Reading a nanobody interface, one mutation at a time

The target is a DUF2188 domain-containing protein from Streptosporangiaceae, possibly one domain of a longer chain: MSFDRHLADIAREFPQWTIWRSDAGRWWATRHHPLSDTQRDAGCAMTIDADDPAALREQLRDQEGRNDGHEGGAGESEGCTGPDSP
The binder is a nanobody, a single antibody domain of 116 residues, and its starting sequence is: QVQLQESGGGLVQAGGSLRLSCAASGNTSGIGIMGWYRQAPGKEREFVAGIRGSSTAYADSVKGRFTISRDNAKNTVYLQMNSLKPEDTAVYYCAAIDLGRNDAYWGQGTQVTVSS

Co-folded model of the target and the binder:
Amino acid sequence: MSFDRHLADIAREFPQWTIWRSDAGRWWATRHHPLSDTQRDAGCAMTIDADDPAALREQLRDQEGRNDGHEGGAGESEGCTGPDSP
Amino acid sequence: QVQLQESGGGLVQAGGSLRLSCAASGNTSGIGIMGWYRQAPGKEREFVAGIRGSSTAYADSVKGRFTISRDNAKNTVYLQMNSLKPEDTAVYYCAAIDLGRNDAYWGQGTQVTVSS
């Protein structure tokens, strides 16, 4: 399995993150932008890691505040993309 | 607490080279990832290169032209920038990520200006 294809696919899906591998074979993602105080208080991560690309992709979706249309607040963000209005 | 000190920025002609340095001091035992970001006027800060152990990562726009390296004994990371282009003009920031705290430290930035 080509690691470069997995990196390219995830990087394309999450352009605000850099995707890479460590020597131990773990998958890492690092944000392009600093965390704001609001993001830090919400528990957002500057970097994440996972055993495989599917697990990394799921963590990235959680960080980006996936909109899958199920119950919750009316349109408010999941907190880690940094909505700009008070 | 970690302090980052960048150096090596300046004015260079297109096609030229520069080497940036970033020295980390303070309680650096938890720093696992170091890297470089840059910000051009009116643009968002963007990732340039990162290093963790022997593994490196680069933004597509700099692959093949920039090389990140690290001297663990000096807690210093370097960015060798070759074949510089005017679009590389930016303030370059060093970043250090403490993996145990999931926290990033930032330098004050060093200006790189590439003239045509």
């Amino acid at each position: 399995m080509s690691f470069d294809r997995h990196l390219a696919d995830i990087a394309r899906e999450f352009p605000q993150w850099t995707i890479w591998r460590s020597d131990a074979g773990r998958w890492w993602a690092t944000r392009h932008h600093p965390l704001s105080d609001t993001q830090r208080d919400a528990g957002c991560a500057m970097t994440i890691d996972a055993d495989d690309p599917a697990a990394l992709r799921e963590q990235l979706r959680d960080q980006e505040g996936r909109n899958d249309g199920h119950e919750g607040g009316a349109g408010e963000s999941e907190g880690c993309t940094g909505p700009d209005s008070p | 607490q970690v302090q980052l000190q960048e150096s090596g920025g300046g004015l260079v002609q297109a096609g030229g080279s520069l080497r940036l340095s970033c020295a980390a001091s303070g309680n650096t035992s938890g720093i696992g990832i170091m890297g470089w970001y840059r910000q051009a006027p009116g643009k968002e800060r963007e990732f340039v290169a990162g290093i963790r152990g022997s593994s490196t990562a680069y933004a597509d726009s700099v692959k093949g032209r920039f090389t990140i390296s690290r001297d663990n004994a000096k807690n210093t990371v370097y960015l060798q920038m070759n074949s510089l282009k005017p679009e590389d003009t930016a303030v370059y920031y060093c970043a250090a990520i403490d993996l145990g705290r999931n926290d990033a430290y930032w330098g004050q930035g060093t200006q790189v200006t590439v003239s045509s």

Residues are numbered sequentially along each chain as shown, so the nanobody numbers may differ from standard antibody schemes. Both the structures and the binding effects described here are computed estimates, and only experiments could confirm them.

The predicted site on the target combines several surfaces. Its strands present two tryptophans, W20 and W28, with T18, T30 and T47 nearby. A loop carries the acidic D23, a helix offers the basic R40, and further loops supply H32, H33, P34, L35 and M46. On the starting nanobody, I33, R52, S55 and A57 pack on W20, and R52 and L99 pack on W28. S54 and S55 hydrogen-bond to D23, I97 packs on M46 and T47, and D103 forms a salt bridge with R40. Framework residues Y37, E44, R45, F47 and W106 cover the stretch from H32 to P34. Below, each variant is compared with the parent, meaning the best design so far.

What happens if the serine beside the target's D23 becomes a histidine, S54H? The variant is a poorer predicted binder, so the parent stays. In the parent, both the backbone and the side chain of S54 hydrogen-bond to D23. The model of H54 is too uncertain to show which of these bonds survives, so the contacts don't explain the result.

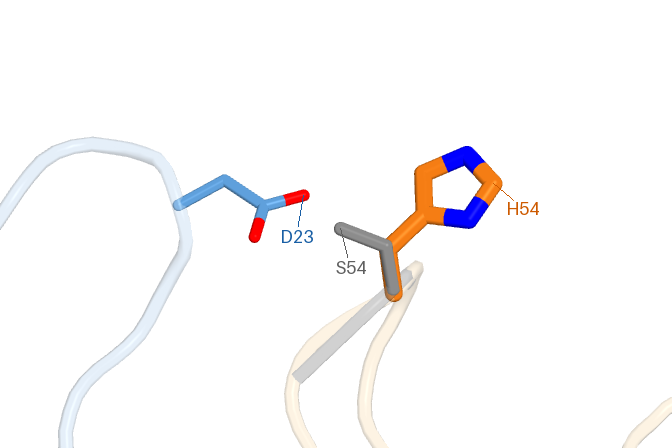
Binder mutation S54H near target residue D23, with the old side chain gray, the new one orange and the target blue; the variant is laid onto the earlier design's pose. These views use one predicted model apiece and draw its polar contacts as dashes; the description keeps to bonds found in a majority of the models.

Could a tyrosine replace the isoleucine that sits against the target's M46 and T47, as in I97Y? In silico, this variant underperforms the parent, which is kept. I97 is a compact, wholly hydrophobic contact in CDR3. Tyrosine is larger and carries a polar hydroxyl, which may suit that spot less well, though its placement isn't predicted reliably.

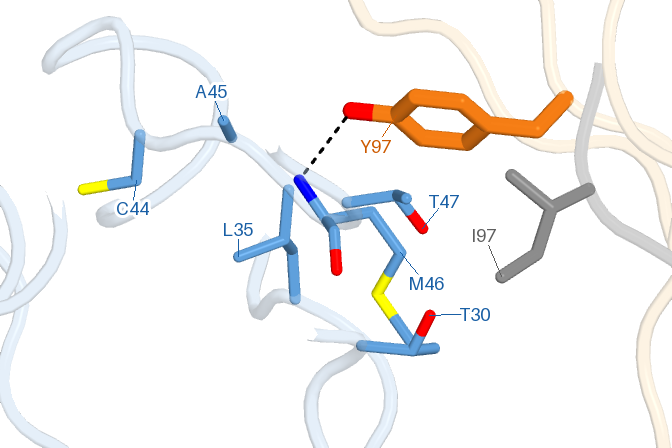
Binder mutation I97Y, with target residues T30, L35, C44, A45, M46 and T47.

G100 lies in CDR3 without a steady contact to the target. What does a bulky side chain do there, in G100I? It is computed to be strongly unfavorable, and the parent remains. No target contact is lost, so the cause may lie within the loop: glycine is the most flexible residue, and isoleucine is far more restricted. The variant's pose is too unsure to test that idea.

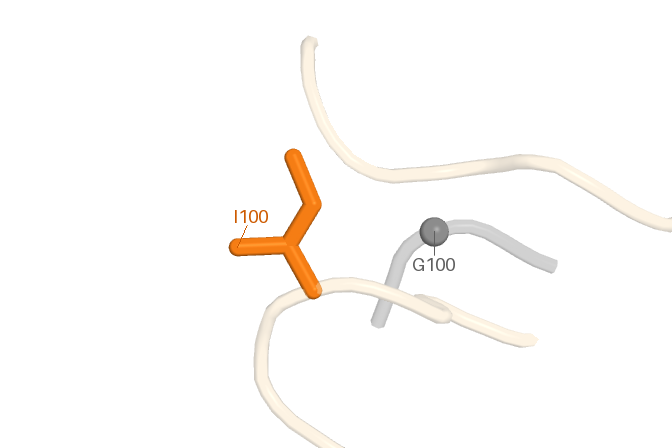
Binder mutation G100I, with no target residue close enough to be drawn.

What if S54 loses its hydroxyl altogether, through S54A? The variant is a poorer predicted binder, and the parent carries on. Alanine cannot make the side-chain hydrogen bond that S54 makes to the target's D23, which may contribute to the loss in this design. Whether the backbone bond persists can't be judged from the uncertain model.

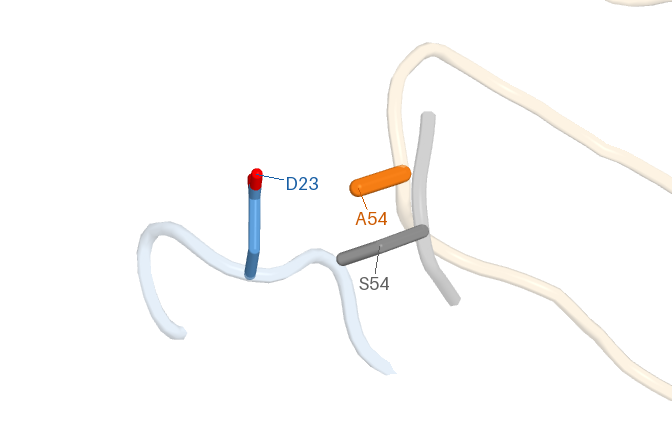
Binder mutation S54A near target residue D23.

Three CDR2 mutations now arrive together: R52S, T56V and A57L. How does the combination fare? It underperforms the parent in silico and is set aside. In the parent, R52 packs on the target's W20 and W28, A57 packs on W20, and T56 has no steady contact. The new side chains aren't placed dependably, and because the three changes came as a set, none can be singled out for the loss.

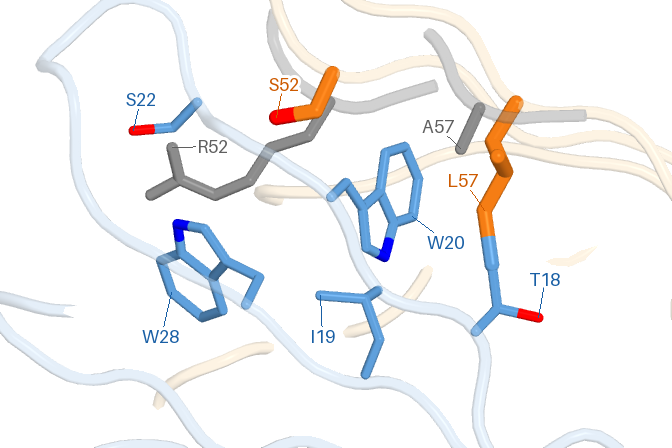
Binder mutations R52S and A57L, with target residues T18, I19, W20, S22 and W28.

Taking position 52 alone, what does leucine do in place of arginine, R52L? This variant is a better predicted binder and becomes the new parent. R52 packs on the target's W20 and W28, whereas L52 packs on S22 and W28. An uncharged side chain may be easier to bury beside tryptophan than a charged one. Elsewhere, D103 gains packing on the target's L35 and R40, while N102 loses its side-chain hydrogen bond to the backbone of T47.

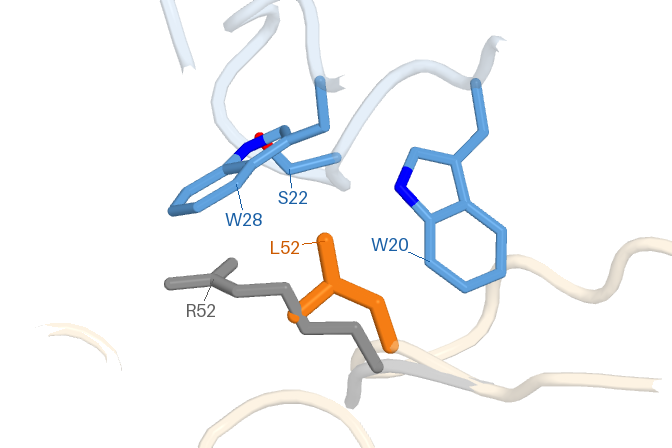
Binder mutation R52L, with target residues W20, S22 and W28.

With L52 in place, can S55 give way to a large aromatic residue, S55Y? The change is computed to be unfavorable, and the parent holds. The side chain of S55 hydrogen-bonds to the backbone of the target's R21; Y55 packs on W20 instead. Two other contacts also go, I33 with T47 and D103 with L35. Tyrosine's bulk may disturb a spot that suits a small residue.

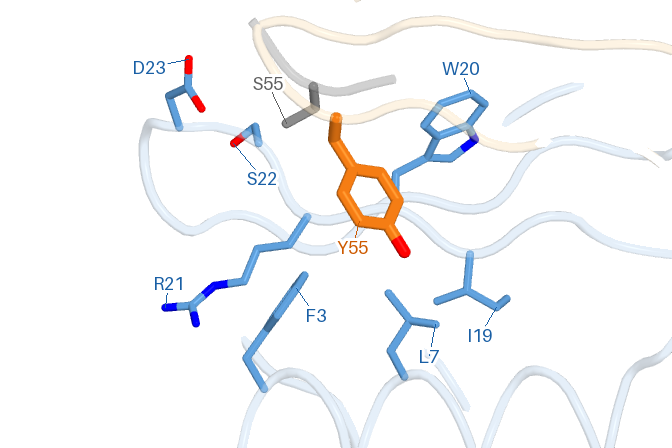
Binder mutation S55Y, with target residues F3, L7, I19, W20, R21, S22 and D23.

Leucine and isoleucine have the same atoms in a different arrangement. Does the swap L52I matter? It does: the variant is a poorer predicted binder, and L52 is retained. I52 still packs on the target's W28 and trades S22 for W20, so its own contacts look adequate. The visible losses are elsewhere, I33 from T47 and D103 from L35, perhaps because the side chain branches closer to the backbone.

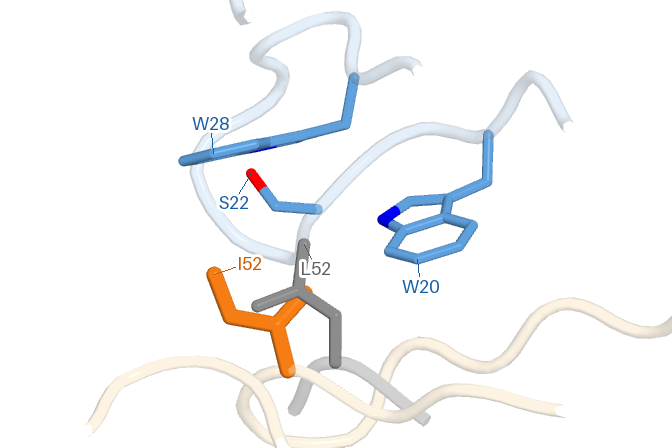
Binder mutation L52I, with target residues W20, S22 and W28.

D103 forms a salt bridge with the target's R40. Can glutamate, with the same charge on a longer side chain, take over in D103E? The variant is a far poorer predicted binder, so D103 stays. E103 only grazes R40, and the salt bridge is gone. The added length may put the charge in the wrong place. N102 gains a side-chain hydrogen bond to the backbone of M46, but I33 loses T47, Y37 loses M46, and F47 loses its backbone pairing with H32.

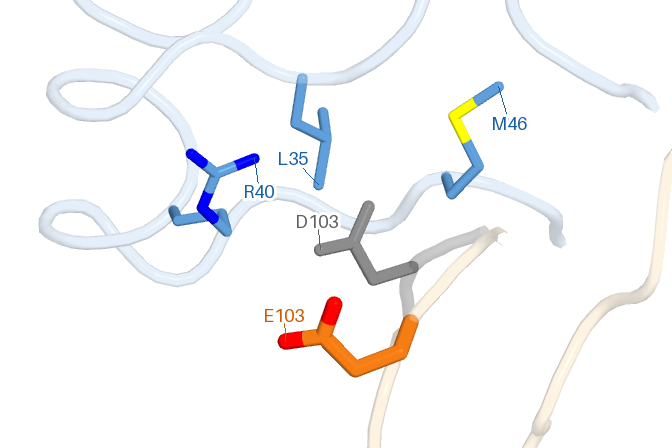
Binder mutation D103E, with target residues L35, R40 and M46.

How does an acidic side chain perform at position 52, in L52E? It is computed to be much worse than the parent, which is kept. L52 packs on the target's S22 and W28. A negative charge is a poor match for tryptophan, and the target's own acidic D23 is nearby, which may add repulsion. The pose of E52 is too unreliable to confirm this.

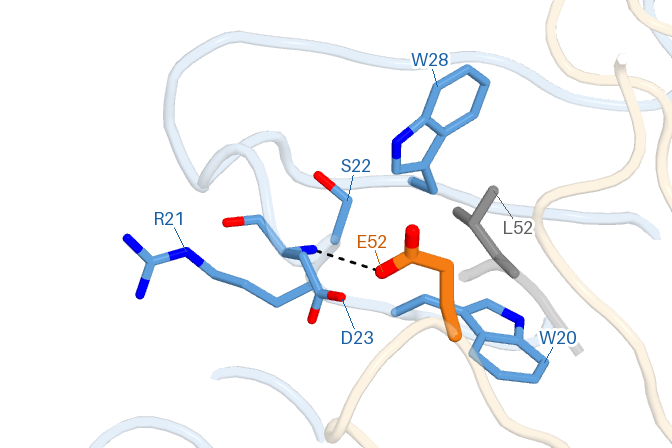
Binder mutation L52E, with target residues W20, R21, S22, D23 and W28.

What comes of combining G50L, S54H and N102G? The triple variant outperforms the parent in silico, and all three mutations are carried forward. G50 scarcely meets the target's W20, while L50 packs on W20 and T30, a plausible hydrophobic gain. H54 keeps the backbone hydrogen bond to D23 but not the side-chain one, and G102 preserves N102's backbone pairing with M46. S55 gains packing on S22 and side-chain hydrogen bonds to D23 and its backbone, while I33 loses T47 and L52 loses S22. The credit belongs to the set, since S54H alone was unfavorable in the starting design.

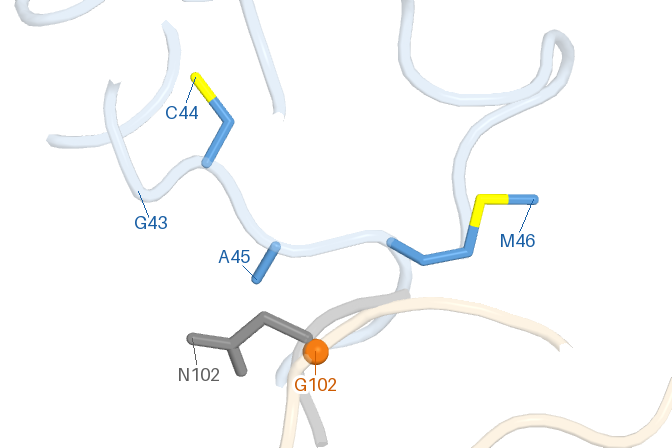
Binder mutation N102G, with target residues G43, C44, A45 and M46.

Would an aromatic ring serve at position 103, in D103F? This variant underperforms by a wide margin, and the parent is unchanged. D103 packs on the target's L35 and R40 and bridges to R40, but F103 has no steady contact at all. Phenylalanine has no charge to offer the arginine, which probably accounts for much of the loss.

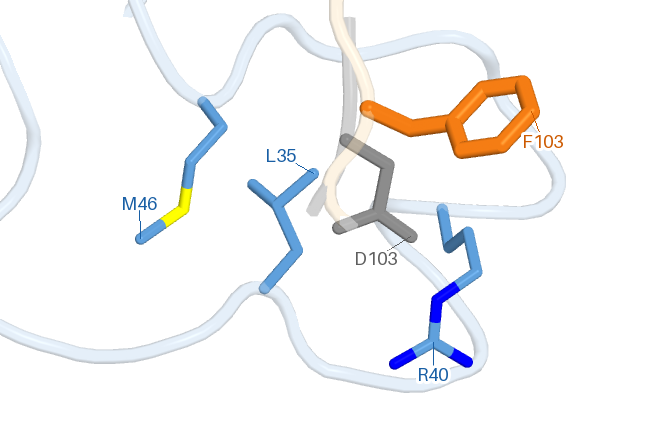
Binder mutation D103F, with target residues L35, R40 and M46.

The target's D23 is acidic, so what does a basic residue do beside it, in S55R? The variant is a poorer predicted binder despite a seemingly good set of contacts, and S55 remains. R55 forms a salt bridge with D23 and packs on R21, S22 and D23, while H54 also packs on D23. What disappears is the serine's side-chain hydrogen bonding to D23 and its backbone. A long, charged side chain may fit this tight spot poorly, but the contacts alone don't settle it.

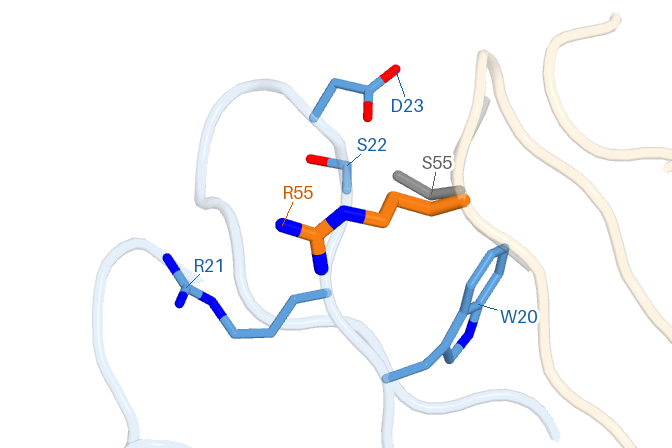
Binder mutation S55R, with target residues W20, R21, S22 and D23.

Does it matter which ring sits at position 54, as tested by H54Y? Hardly: the variant is computed to be about equal to the parent, so H54 is kept. Both residues hydrogen-bond to the target's D23 through the backbone, which the swap leaves intact. That shared contact may be why so little changes.

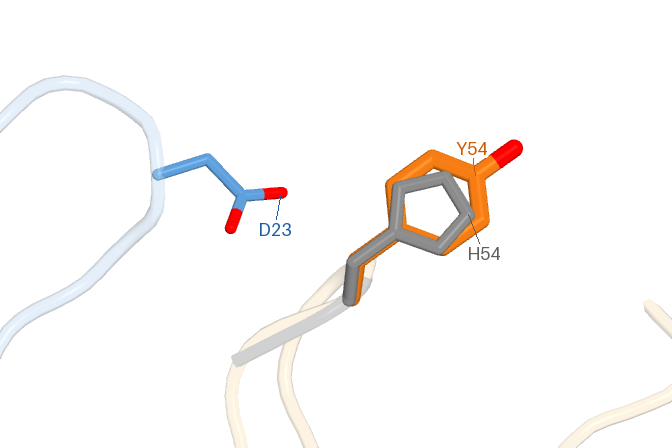
Binder mutation H54Y near target residue D23.

Another trio follows: L50M, G53Q and G102V. What is their joint effect? Together they make a far poorer predicted binder, and the parent stands. M50 packs on the target's T18 and T30 rather than W20 and T30, and Q53 gains packing on S22. V102, however, loses the backbone pairing with M46 and barely reaches C44 and M46, while D103 loses L35. The lost pairing is a plausible factor, but the variant doesn't isolate it.

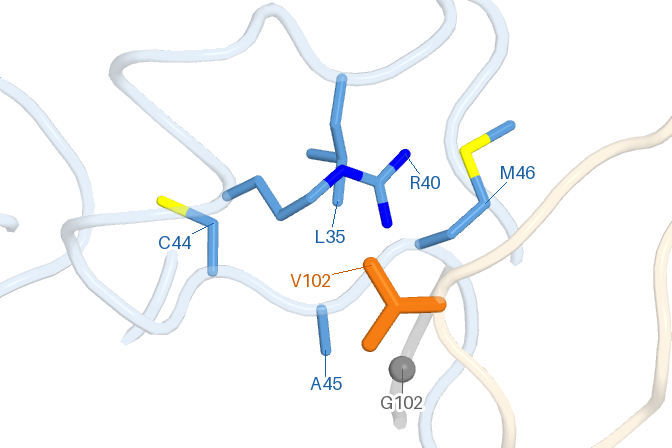
Binder mutation G102V, with target residues L35, R40, C44, A45 and M46.

With L50 now alongside, what does a small polar residue do at position 52, in L52S? The variant is a better predicted binder and becomes the parent. S52 keeps packing on the target's W20 but gives up W28. In return, I33 regains T47, and the backbone of S55 gains a hydrogen bond to D23. The smaller side chain may let its neighbors settle more closely.

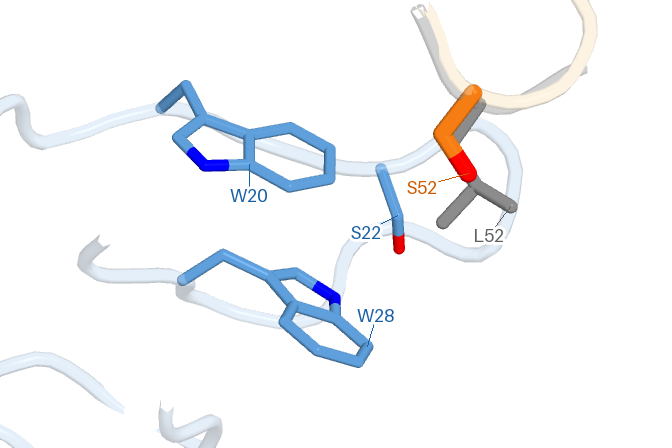
Binder mutation L52S, with target residues W20, S22 and W28.

Can histidine stand in for serine at position 55, in S55H? It is computed to be strongly unfavorable, and the parent is retained. H55 keeps side-chain hydrogen bonds to D23 and to the backbones of R21 and D23. It loses packing on W20 and its own backbone bond to D23, and H54 loses its backbone bond to D23 as well. The larger ring may push this stretch out of place.

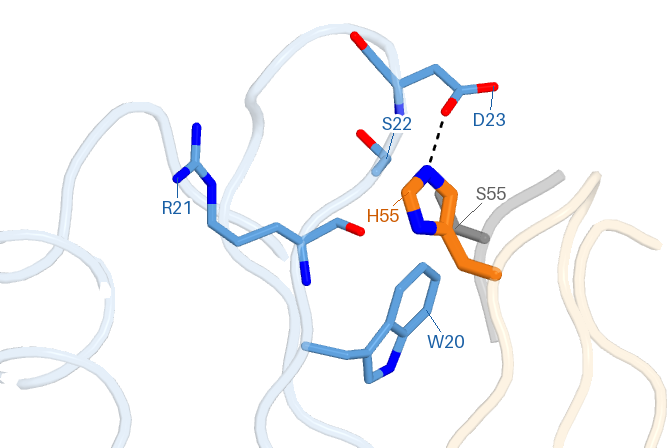
Binder mutation S55H, with target residues W20, R21, S22 and D23.

What about T28I, in CDR1, away from the target? The predicted binding is essentially unchanged, and T28 is kept. Neither residue makes a steady contact with the target, which fits the flat result.

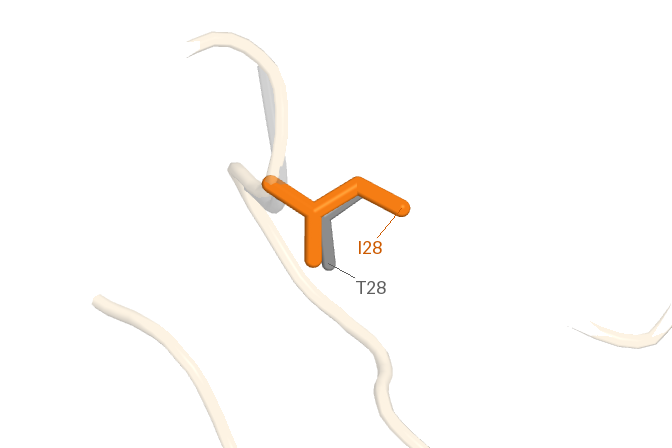
Binder mutation T28I, with no target residue close enough to be drawn.

Position 52 and its neighbors have changed since glutamate was placed at 103. How does D103E behave in the present parent? It is again a far poorer predicted binder, and D103 remains. As before, E103 barely reaches the target's R40 and the salt bridge is lost, so the preference for the shorter acid appears in both settings.

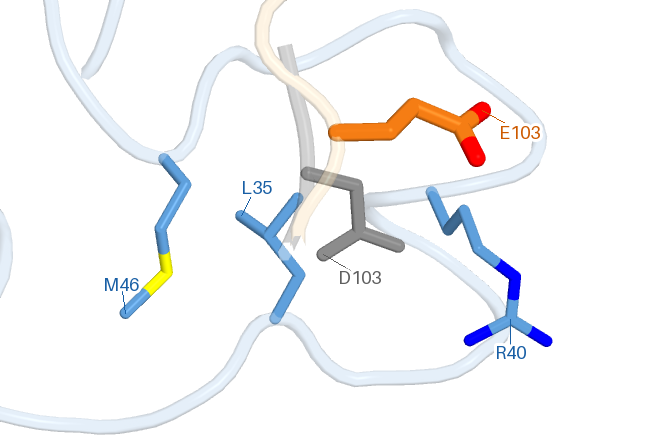
Binder mutation D103E in the later parent, with target residues L35, R40 and M46.

The best design therefore carries G50L, R52S, S54H and N102G, and is computed to be far better than the starting nanobody: QVQLQESGGGLVQAGGSLRLSCAASGNTSGIGIMGWYRQAPGKEREFVALISGHSTAYADSVKGRFTISRDNAKNTVYLQMNSLKPEDTAVYYCAAIDLGRGDAYWGQGTQVTVSS

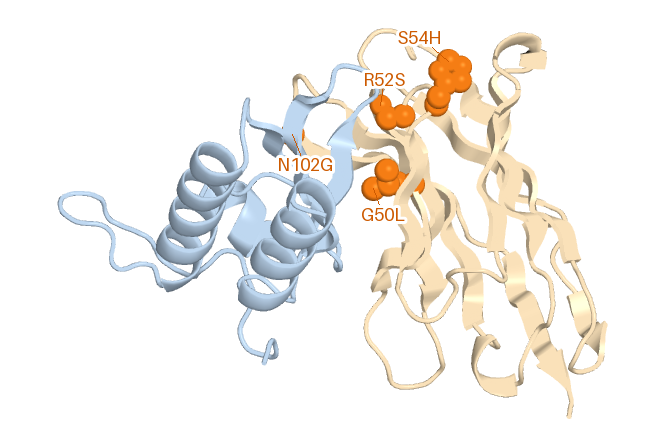
The whole final complex, with the target pale blue, the binder pale orange and the side chains that differ from the start shown as orange spheres.

What, then, do the predictions favor against this target? The clearest demand is at position 103, where a short acid meets R40: both a longer acid and an uncharged ring cost a great deal. Position 55 favors serine, small and able to hydrogen-bond around R21 and D23; tyrosine, arginine and histidine all do worse, even when they make contacts of their own.

Facing the tryptophans, position 52 favors an uncharged side chain, but the best choice depends on the setting. Leucine improves on arginine, and serine improves on leucine once L50 is present, while isoleucine and glutamate are unfavorable. L50 adds hydrophobic contact with W20 and T30, though its benefit was never separated from that of its partners. Position 54 accepts histidine or tyrosine in the later design, where the backbone bond to D23 persists, yet histidine and alanine both hurt the original.

In CDR3, isoleucine at 97 is preferred to tyrosine against M46 and T47, and glycine at 100 should be left alone. Glycine at 102 keeps the backbone pairing with M46, but its own contribution is unproven. I33 and L99 supply further hydrophobic contact with the tryptophans, and Y37, R45, F47 and W106 hold the H32 to P34 side; these were not varied, so their importance is inferred from contacts alone. E44 hydrogen-bonds to H33 but lies near the acidic D84, so more negative charge there looks unwise. Above all, avoid bulk at 55 and 100, negative charge at 52, and anything that breaks the salt bridge to R40.